The target is a bacterial protein annotated as "Signal peptide prediction".

Target sequence: MTHWRAIVRLLWASPCSAVGIVLAGVPLLAGGRARWSSGALEVTYRESEADCGRLARKLAFRGIVFGHVILAVTRSELLSIGPHERVHVRQYERWGPLFFFAYGASSIWQLLRGRSAYWDNHFEIEARARSAEACR

Starting minibinder sequence: SEEELFKAIAKHFMKLVKLADKTGSPLLELIVMVGLVAHGMVLLAMAEEGESEEDLDKVKKMIEEVARETKSPLIRKMAEKVLEIYEENRAQ

Backbone model:
Amino acid sequence: MTHWRAIVRLLWASPCSAVGIVLAGVPLLAGGRARWSSGALEVTYRESEADCGRLARKLAFRGIVFGHVILAVTRSELLSIGPHERVHVRQYERWGPLFFFAYGASSIWQLLRGRSAYWDNHFEIEARARSAEACR
Amino acid sequence: SEEELFKAIAKHFMKLVKLADKTGSPLLELIVMVGLVAHGMVLLAMAEEGESEEDLDKVKKMIEEVARETKSPLIRKMAEKVLEIYEENRAQ
Repeated sequence: MTHWRAIVRLLWASPCSAVGIVLAGVPLLAGGRARWSSGALEVTYRESEADCGRLARKLAFRGIVFGHVILAVTRSELLSIGPHERVHVRQYERWGPLFFFAYGASSIWQLLRGRSAYWDNHFEIEARARSAEACR
Repeated sequence: SEEELFKAIAKHFMKLVKLADKTGSPLLELIVMVGLVAHGMVLLAMAEEGESEEDLDKVKKMIEEVARETKSPLIRKMAEKVLEIYEENRAQ
């Protein structure tokens, strides 16, 4: 396999990945961990939930993806959300820097329909559906 | 050519590192650190795709050169962190 496919995917999503890298800078310099797995850089702030403050534990269900960078509070949270967040990585690879606008437009559209901006967002619906398929 | 492109990217990145060192600019330091992580991600993606050790070594050596040559403690720490992530990932 040629490395050009990987490089092109990284370059197309790179404006979004740059946001993720900036946000990852603090945990990486503060002793956080990172691992490359299945086409994404997984960055965690803590090794376990026991090391987190109370607020961080309440947010432990939140992973966030920017391009090819997945940010999570703990490794256990990363494991639970991994399939879902990797669908978002593929969405970034498809849409590139336009993904921010497409995601926003979907959320606004759903709000205008009286639905949830997050839960009913078309990209979140896809992520839930595709991550369920990956678990089979 | 692909080789010429890599050499040009590496050369200009090293010039940026030296400019950050010379000026002491926090903005340039940030840009260099983002660039280091980006090069690390490329290195990791290349390793995942099974690229030759020769090609991996070229990218790795550029990051190592930054770690050796920079006068900025933050740039050095980030370069060392990127190399640590790479080596830990290869060991798995």

All structures and binding effects described here are computed, and none is measured.

The first design carries N89Q. Binder Asn89, in helix 4, lies against target Trp36 and hydrogen-bonds to its backbone. When N89Q is modeled, the complex is destabilized. No reliable pose emerges, and the starting design remains the incumbent. Glutamine keeps the amide, but its extra methylene may carry that group past the backbone partner.

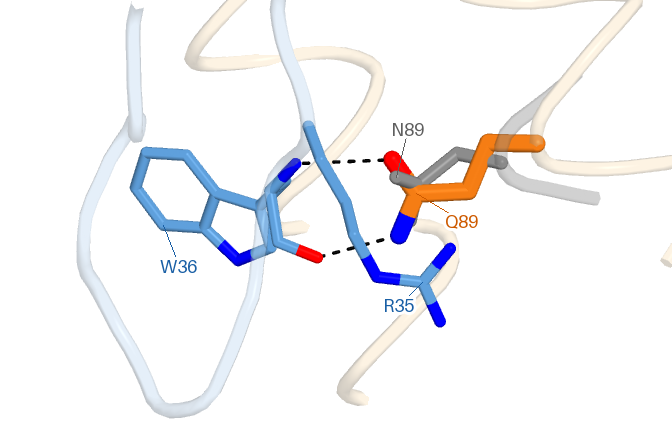
N89Q near target Arg35 and Trp36, with the old side chain gray, the new one orange and target residues blue. The close-ups each come from a single predicted structure, whose polar contacts are dashed; the description keeps to bonds found in a majority of the models.

E48K reverses a charge in helix 2, where binder Glu48 contacts target Trp36 and Ser38 and hydrogen-bonds to Trp36 and the backbone of Ser38 and Gly39. What E48K does to predicted binding is weaken it sharply. The binder cannot be placed with confidence, probably because lysine cannot accept hydrogen bonds as the carboxylate does.

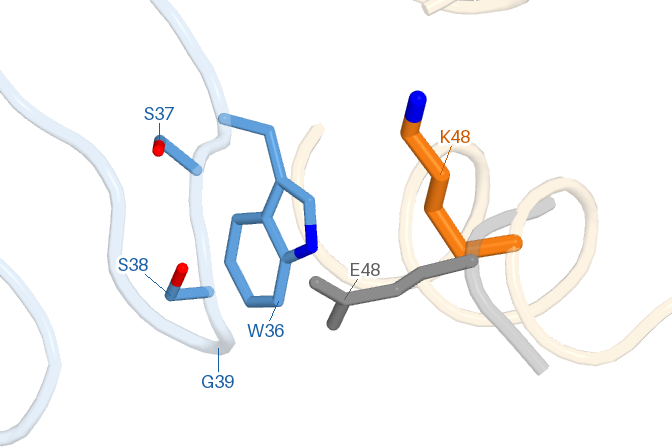
E48K beside target Trp36, Ser37, Ser38 and Gly39.

V34Y alters a helix 2 valine that rests on target Ile21. In the calculation, V34Y appears to compromise binding severely. The pose is uncertain, but a large ring with a polar tip may fit poorly where a compact nonpolar group sits.

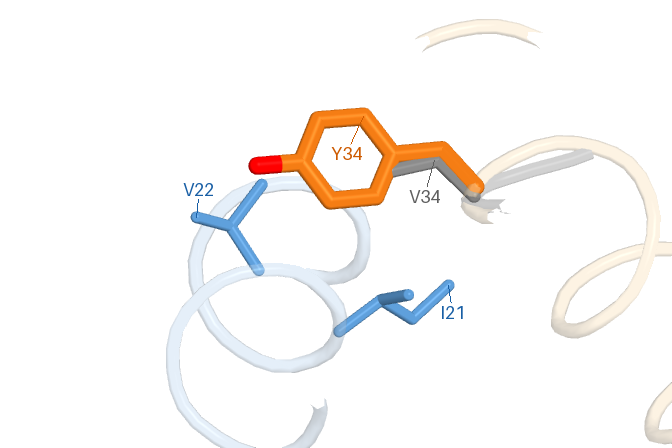
V34Y, overlaid on the incumbent's pose, near target Ile21 and Val22.

A38H replaces a helix 2 alanine that only grazes target Ile21. With A38H modeled, the complex is stabilized, and this design becomes the incumbent. His38 reaches target Ser14, while binder Glu2, Val34 and Val42 gain contacts with target His3, Ala18 and Leu10, respectively. The imidazole likely fills space that alanine leaves empty along the target helix.

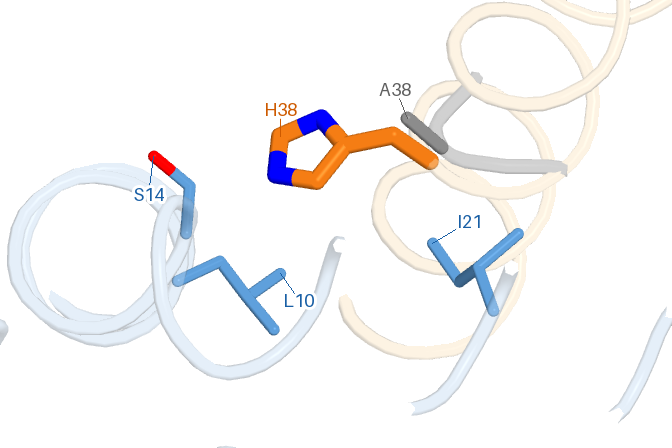
A38H with target Leu10, Ser14 and Ile21.

K81Y falls in helix 4, where binder Lys81 touches target Leu28 and hydrogen-bonds to the Gly32 backbone. Its predicted effect is to strengthen binding, and it is carried forward alongside A38H. Tyr81 packs against both Leu28 and target Ala34 and hydrogen-bonds to the Ala34 backbone. Pairing a broad nonpolar face with a hydroxyl seems to outweigh the loss of binder Met41's contacts with target His68 and Val69, and of binder Lys77's bond to the target Leu29 backbone.

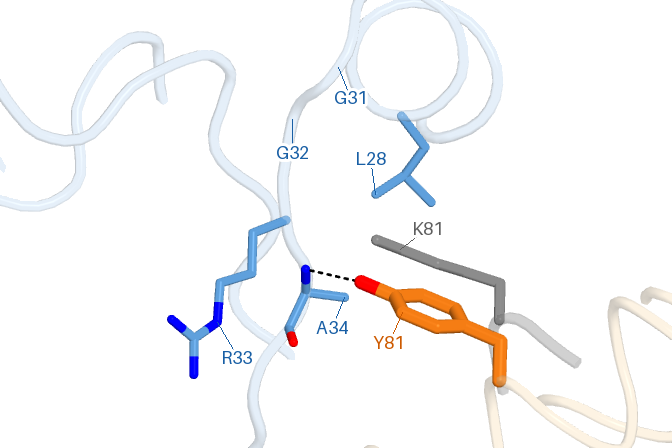
K81Y among target Leu28, Gly31, Gly32, Arg33 and Ala34.

N89T replaces the binder asparagine that bonds to the backbone of target Trp36. According to the model, N89T greatly compromises binding. No dependable pose results. Threonine may fall short of the backbone that glutamine could overshoot, suggesting that reach matters here.

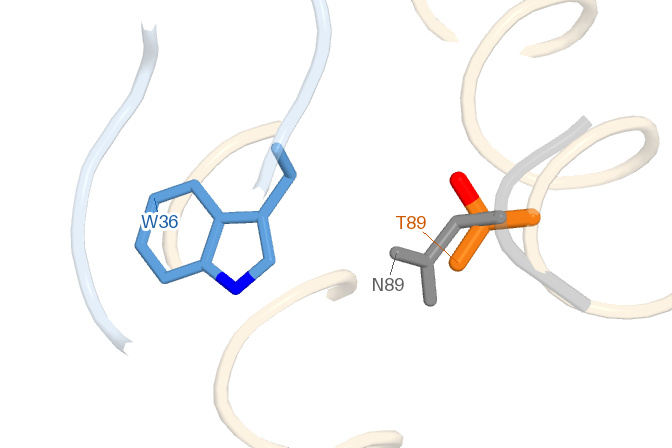
N89T, overlaid on the incumbent's pose, beside target Trp36.

H38Y exchanges one ring for another. In the incumbent, binder His38 hydrogen-bonds to the target Ser14 backbone and contacts Ser14, Ala18 and Ile21. When H38Y is modeled, the complex is destabilized, so histidine stays. Tyr38 keeps these interactions and adds contact with target Ser17 and a bond to the Ala18 backbone, while binder Met41 trades target Leu41 for His68. The contacts do not explain the decline, though the larger ring may be harder to accommodate.

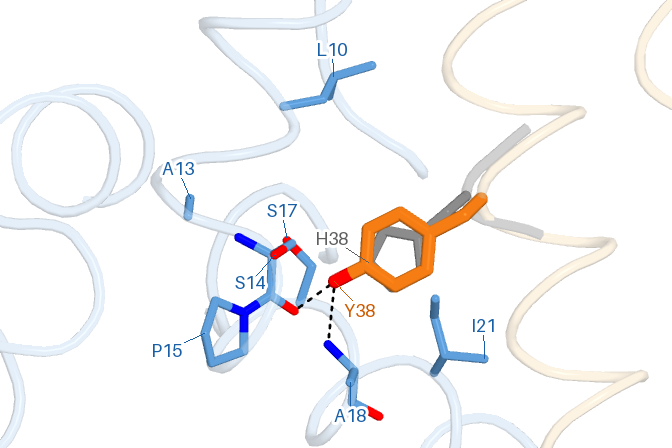
H38Y with target Leu10, Ala13, Ser14, Pro15, Ser17, Ala18 and Ile21.

V34N puts an amide in place of binder Val34, which now lies against target Ala18 and Ile21. The mutation weakens predicted binding substantially. Asn34 retains both contacts and bonds to the Ala18 backbone. Binder Glu2 gains contact with target Thr2, but binder Ile85 loses target Ala34. Shielding an amide from water on this nonpolar patch probably costs more than the new bond returns. Together with V34Y, this points to a need for a small hydrophobic residue.

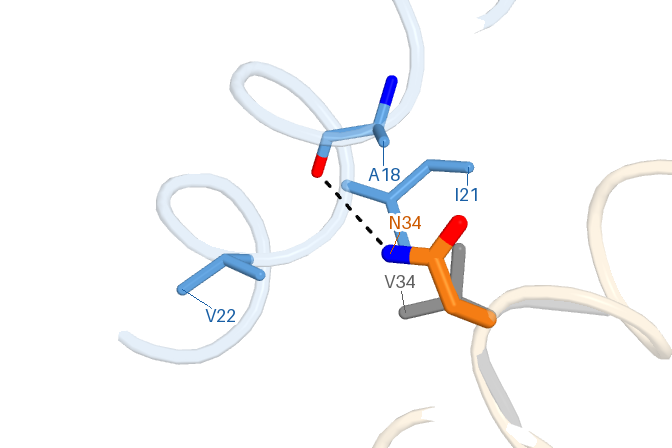
V34N near target Ala18, Ile21 and Val22.

L44V shortens a helix 2 leucine that leans on target Trp36. In the calculation, L44V appears to compromise binding heavily. The binder finds no well-defined placement. Valine may be too short to cover the indole, and its β-branching is also less favorable in a helix.

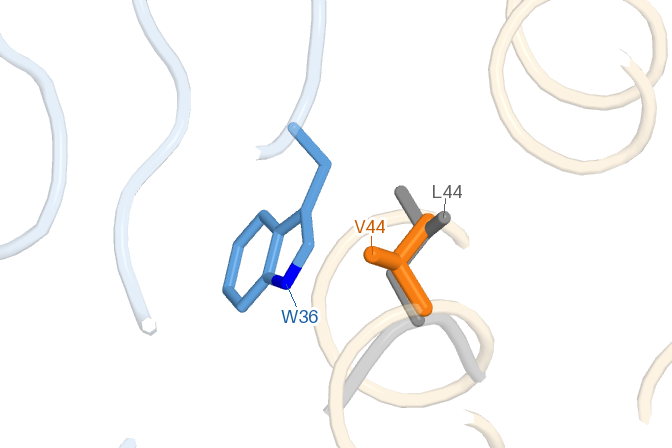
L44V, overlaid on the incumbent's pose, next to target Trp36.

E49L replaces a helix 2 glutamate that forms a salt bridge with target Arg9. When E49L is modeled, the complex is stabilized, and the incumbent now carries A38H, E49L and K81Y. Leu49 settles against target His3. The salt bridge disappears, as do the contacts of binder Met41 with target Leu41 and binder Ala45 with target Trp36. A charge pair exposed to water often contributes little, so nonpolar contact with the histidine ring may be worth more.

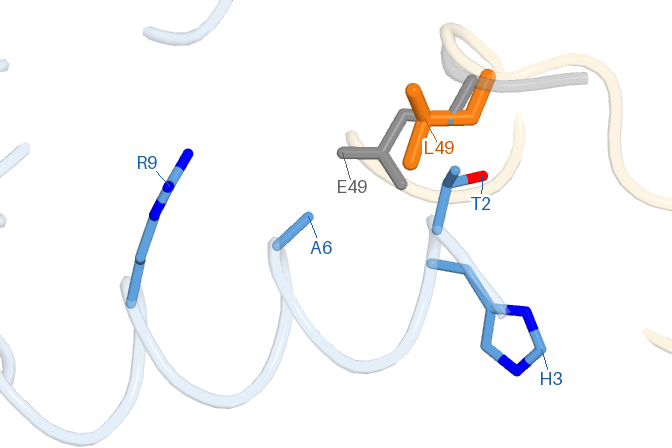
E49L with target Thr2, His3, Ala6 and Arg9.

N89T is next applied to this incumbent, whose Asn89 still bonds to the target Trp36 backbone. What it does to predicted binding is weaken it, though less drastically than before. Thr89 only brushes Trp36 and makes no backbone bond, which again suggests insufficient reach. Binder Glu2 also loses a hydrogen bond to target Trp4.

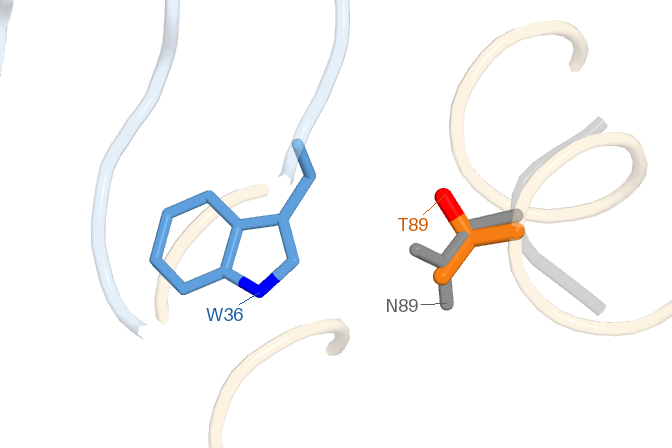
N89T beside target Trp36.

Q92F changes the binder's C-terminal residue, which bonds to target Arg35 in the starting design but has no persistent partner in the incumbent. According to the model, Q92F severely compromises binding. Phe92 finds no lasting contact either, and binder Ile85 loses touch with target Ala34. These small changes do not account for so large an effect.

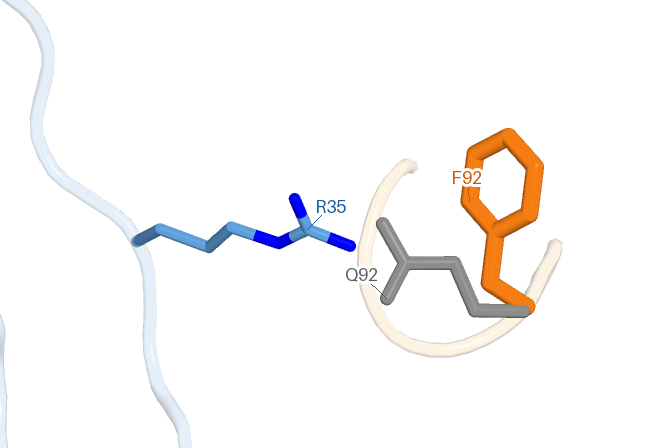
Q92F near target Arg35.

H38K replaces the binder histidine that bonds to the target Ser14 backbone and contacts Ser14, Ser17, Ala18 and Ile21. With H38K modeled, the complex is strongly destabilized. Lys38 touches only target Leu11 and Ser14, without the hydrogen bond, and the binder shifts. Its Val34 slides from target Ile21 to Ser14 and Pro15, and its Glu2 leaves target Trp4. A flexible, charged chain seems a poor substitute for a compact ring on this uncharged surface.

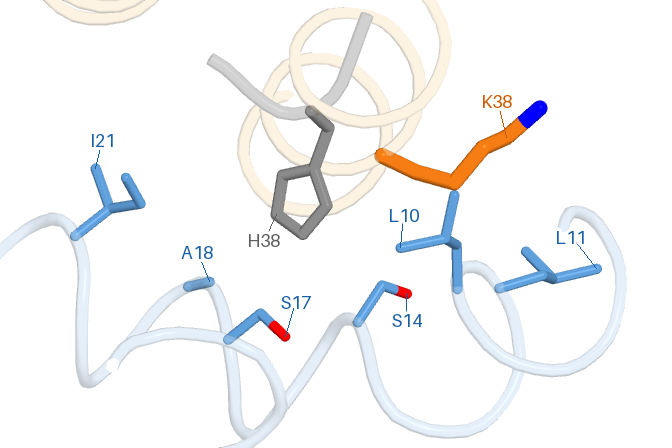
H38K among target Leu10, Leu11, Ser14, Ser17, Ala18 and Ile21.

E48H places a ring where binder Glu48 hydrogen-bonds to target Trp36 and the backbone of Ser38 and Gly39. The predicted effect is a marked weakening of binding. His48 contacts Trp36 but makes none of those bonds, and the binder moves, losing its Glu2 contact with target Trp4 and its Val34 contact with target Ala18. An imidazole probably cannot serve several donors at once as a carboxylate can.

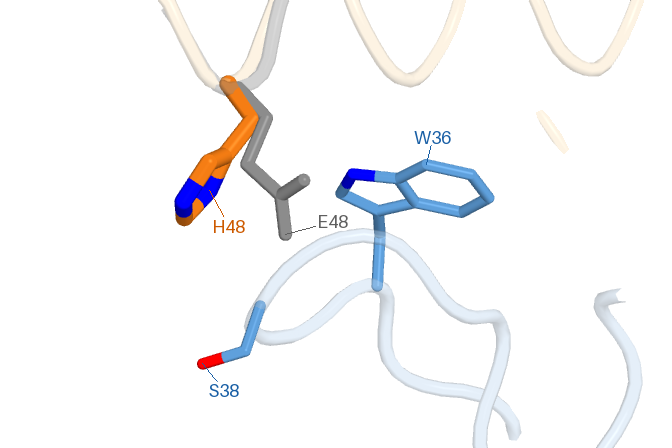
E48H near target Trp36 and Ser38, with the incumbent overlaid on the new pose.

E48T substitutes a small polar residue for the same glutamate, with its bonds to target Trp36, Ser38 and Gly39. In the calculation, E48T appears to compromise binding severely. No trustworthy pose is obtained. Threonine lacks glutamate's length and charge, and all three substitutions suggest that the carboxylate anchors the binder at this target loop.

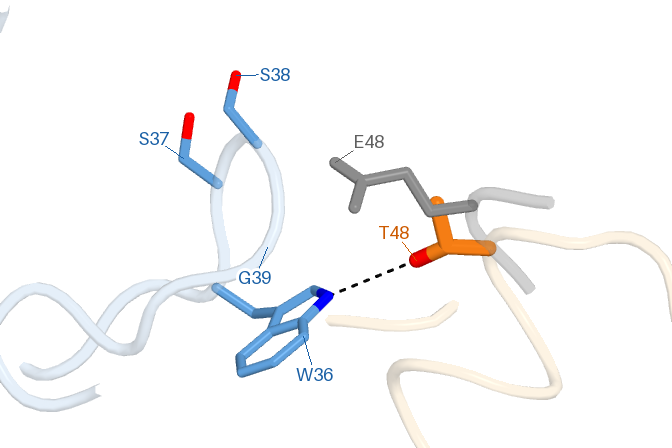
E48T beside target Trp36, Ser37, Ser38 and Gly39.

I85T alters a helix 4 isoleucine that rests on target Ala34. When I85T is modeled, the complex is greatly destabilized. Thr85 still touches Ala34, but neighboring Tyr81 loses both its contact and its backbone bond there. Renewed contacts of binder Met41 with target Leu41 and His68, and of binder Ala45 with target Trp36, do not compensate. Isoleucine's nonpolar bulk may help hold the tyrosine in place.

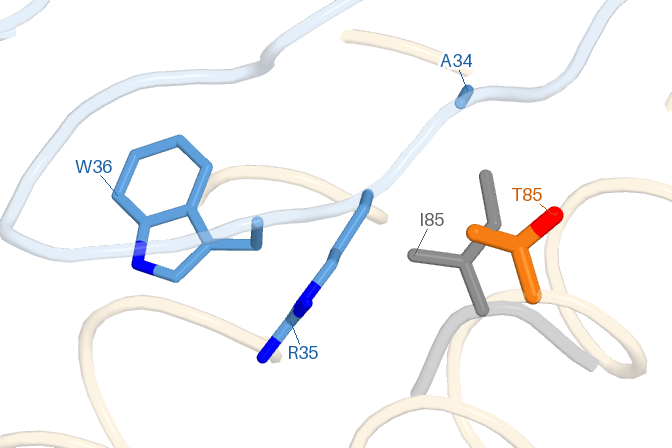
I85T with target Ala34, Arg35 and Trp36.

The best design combines A38H, E49L and K81Y. It is predicted to bind far better than the starting design, with a confidently modeled interface.

Final minibinder sequence: SEEELFKAIAKHFMKLVKLADKTGSPLLELIVMVGLVHHGMVLLAMAELGESEEDLDKVKKMIEEVARETKSPLIRKMAEYVLEIYEENRAQ

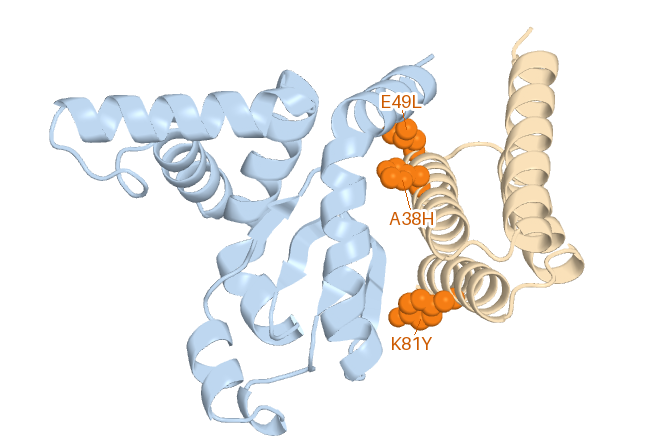
The final complex, with the target pale blue, the binder pale orange and the side chains that differ from the start as orange spheres.

The predictions favor a binder that surrounds target Trp36 with a full-length leucine at 44, a glutamate at 48 that also bonds to the Ser38 and Gly39 backbone, and an asparagine at 89 sized to meet the Trp36 backbone. Along the target helix from Ser14 to Ile21, they favor a small hydrophobic side chain at binder position 34 and histidine at 38. Tyrosine at 81 and isoleucine at 85 suit target Ala34, with the tyrosine also covering Leu28, and leucine at 49 against target His3 is preferred to a salt bridge with Arg9.

The modeled results argue against losing the carboxylate at 48, shortening 44, changing the reach of 89, or placing polar residues at 34 or 85. They also disfavor tyrosine or lysine at 38 and phenylalanine at 92. An added hydrogen bond is no assurance of stronger predicted binding when the side chain's size or polarity is mismatched to its surroundings.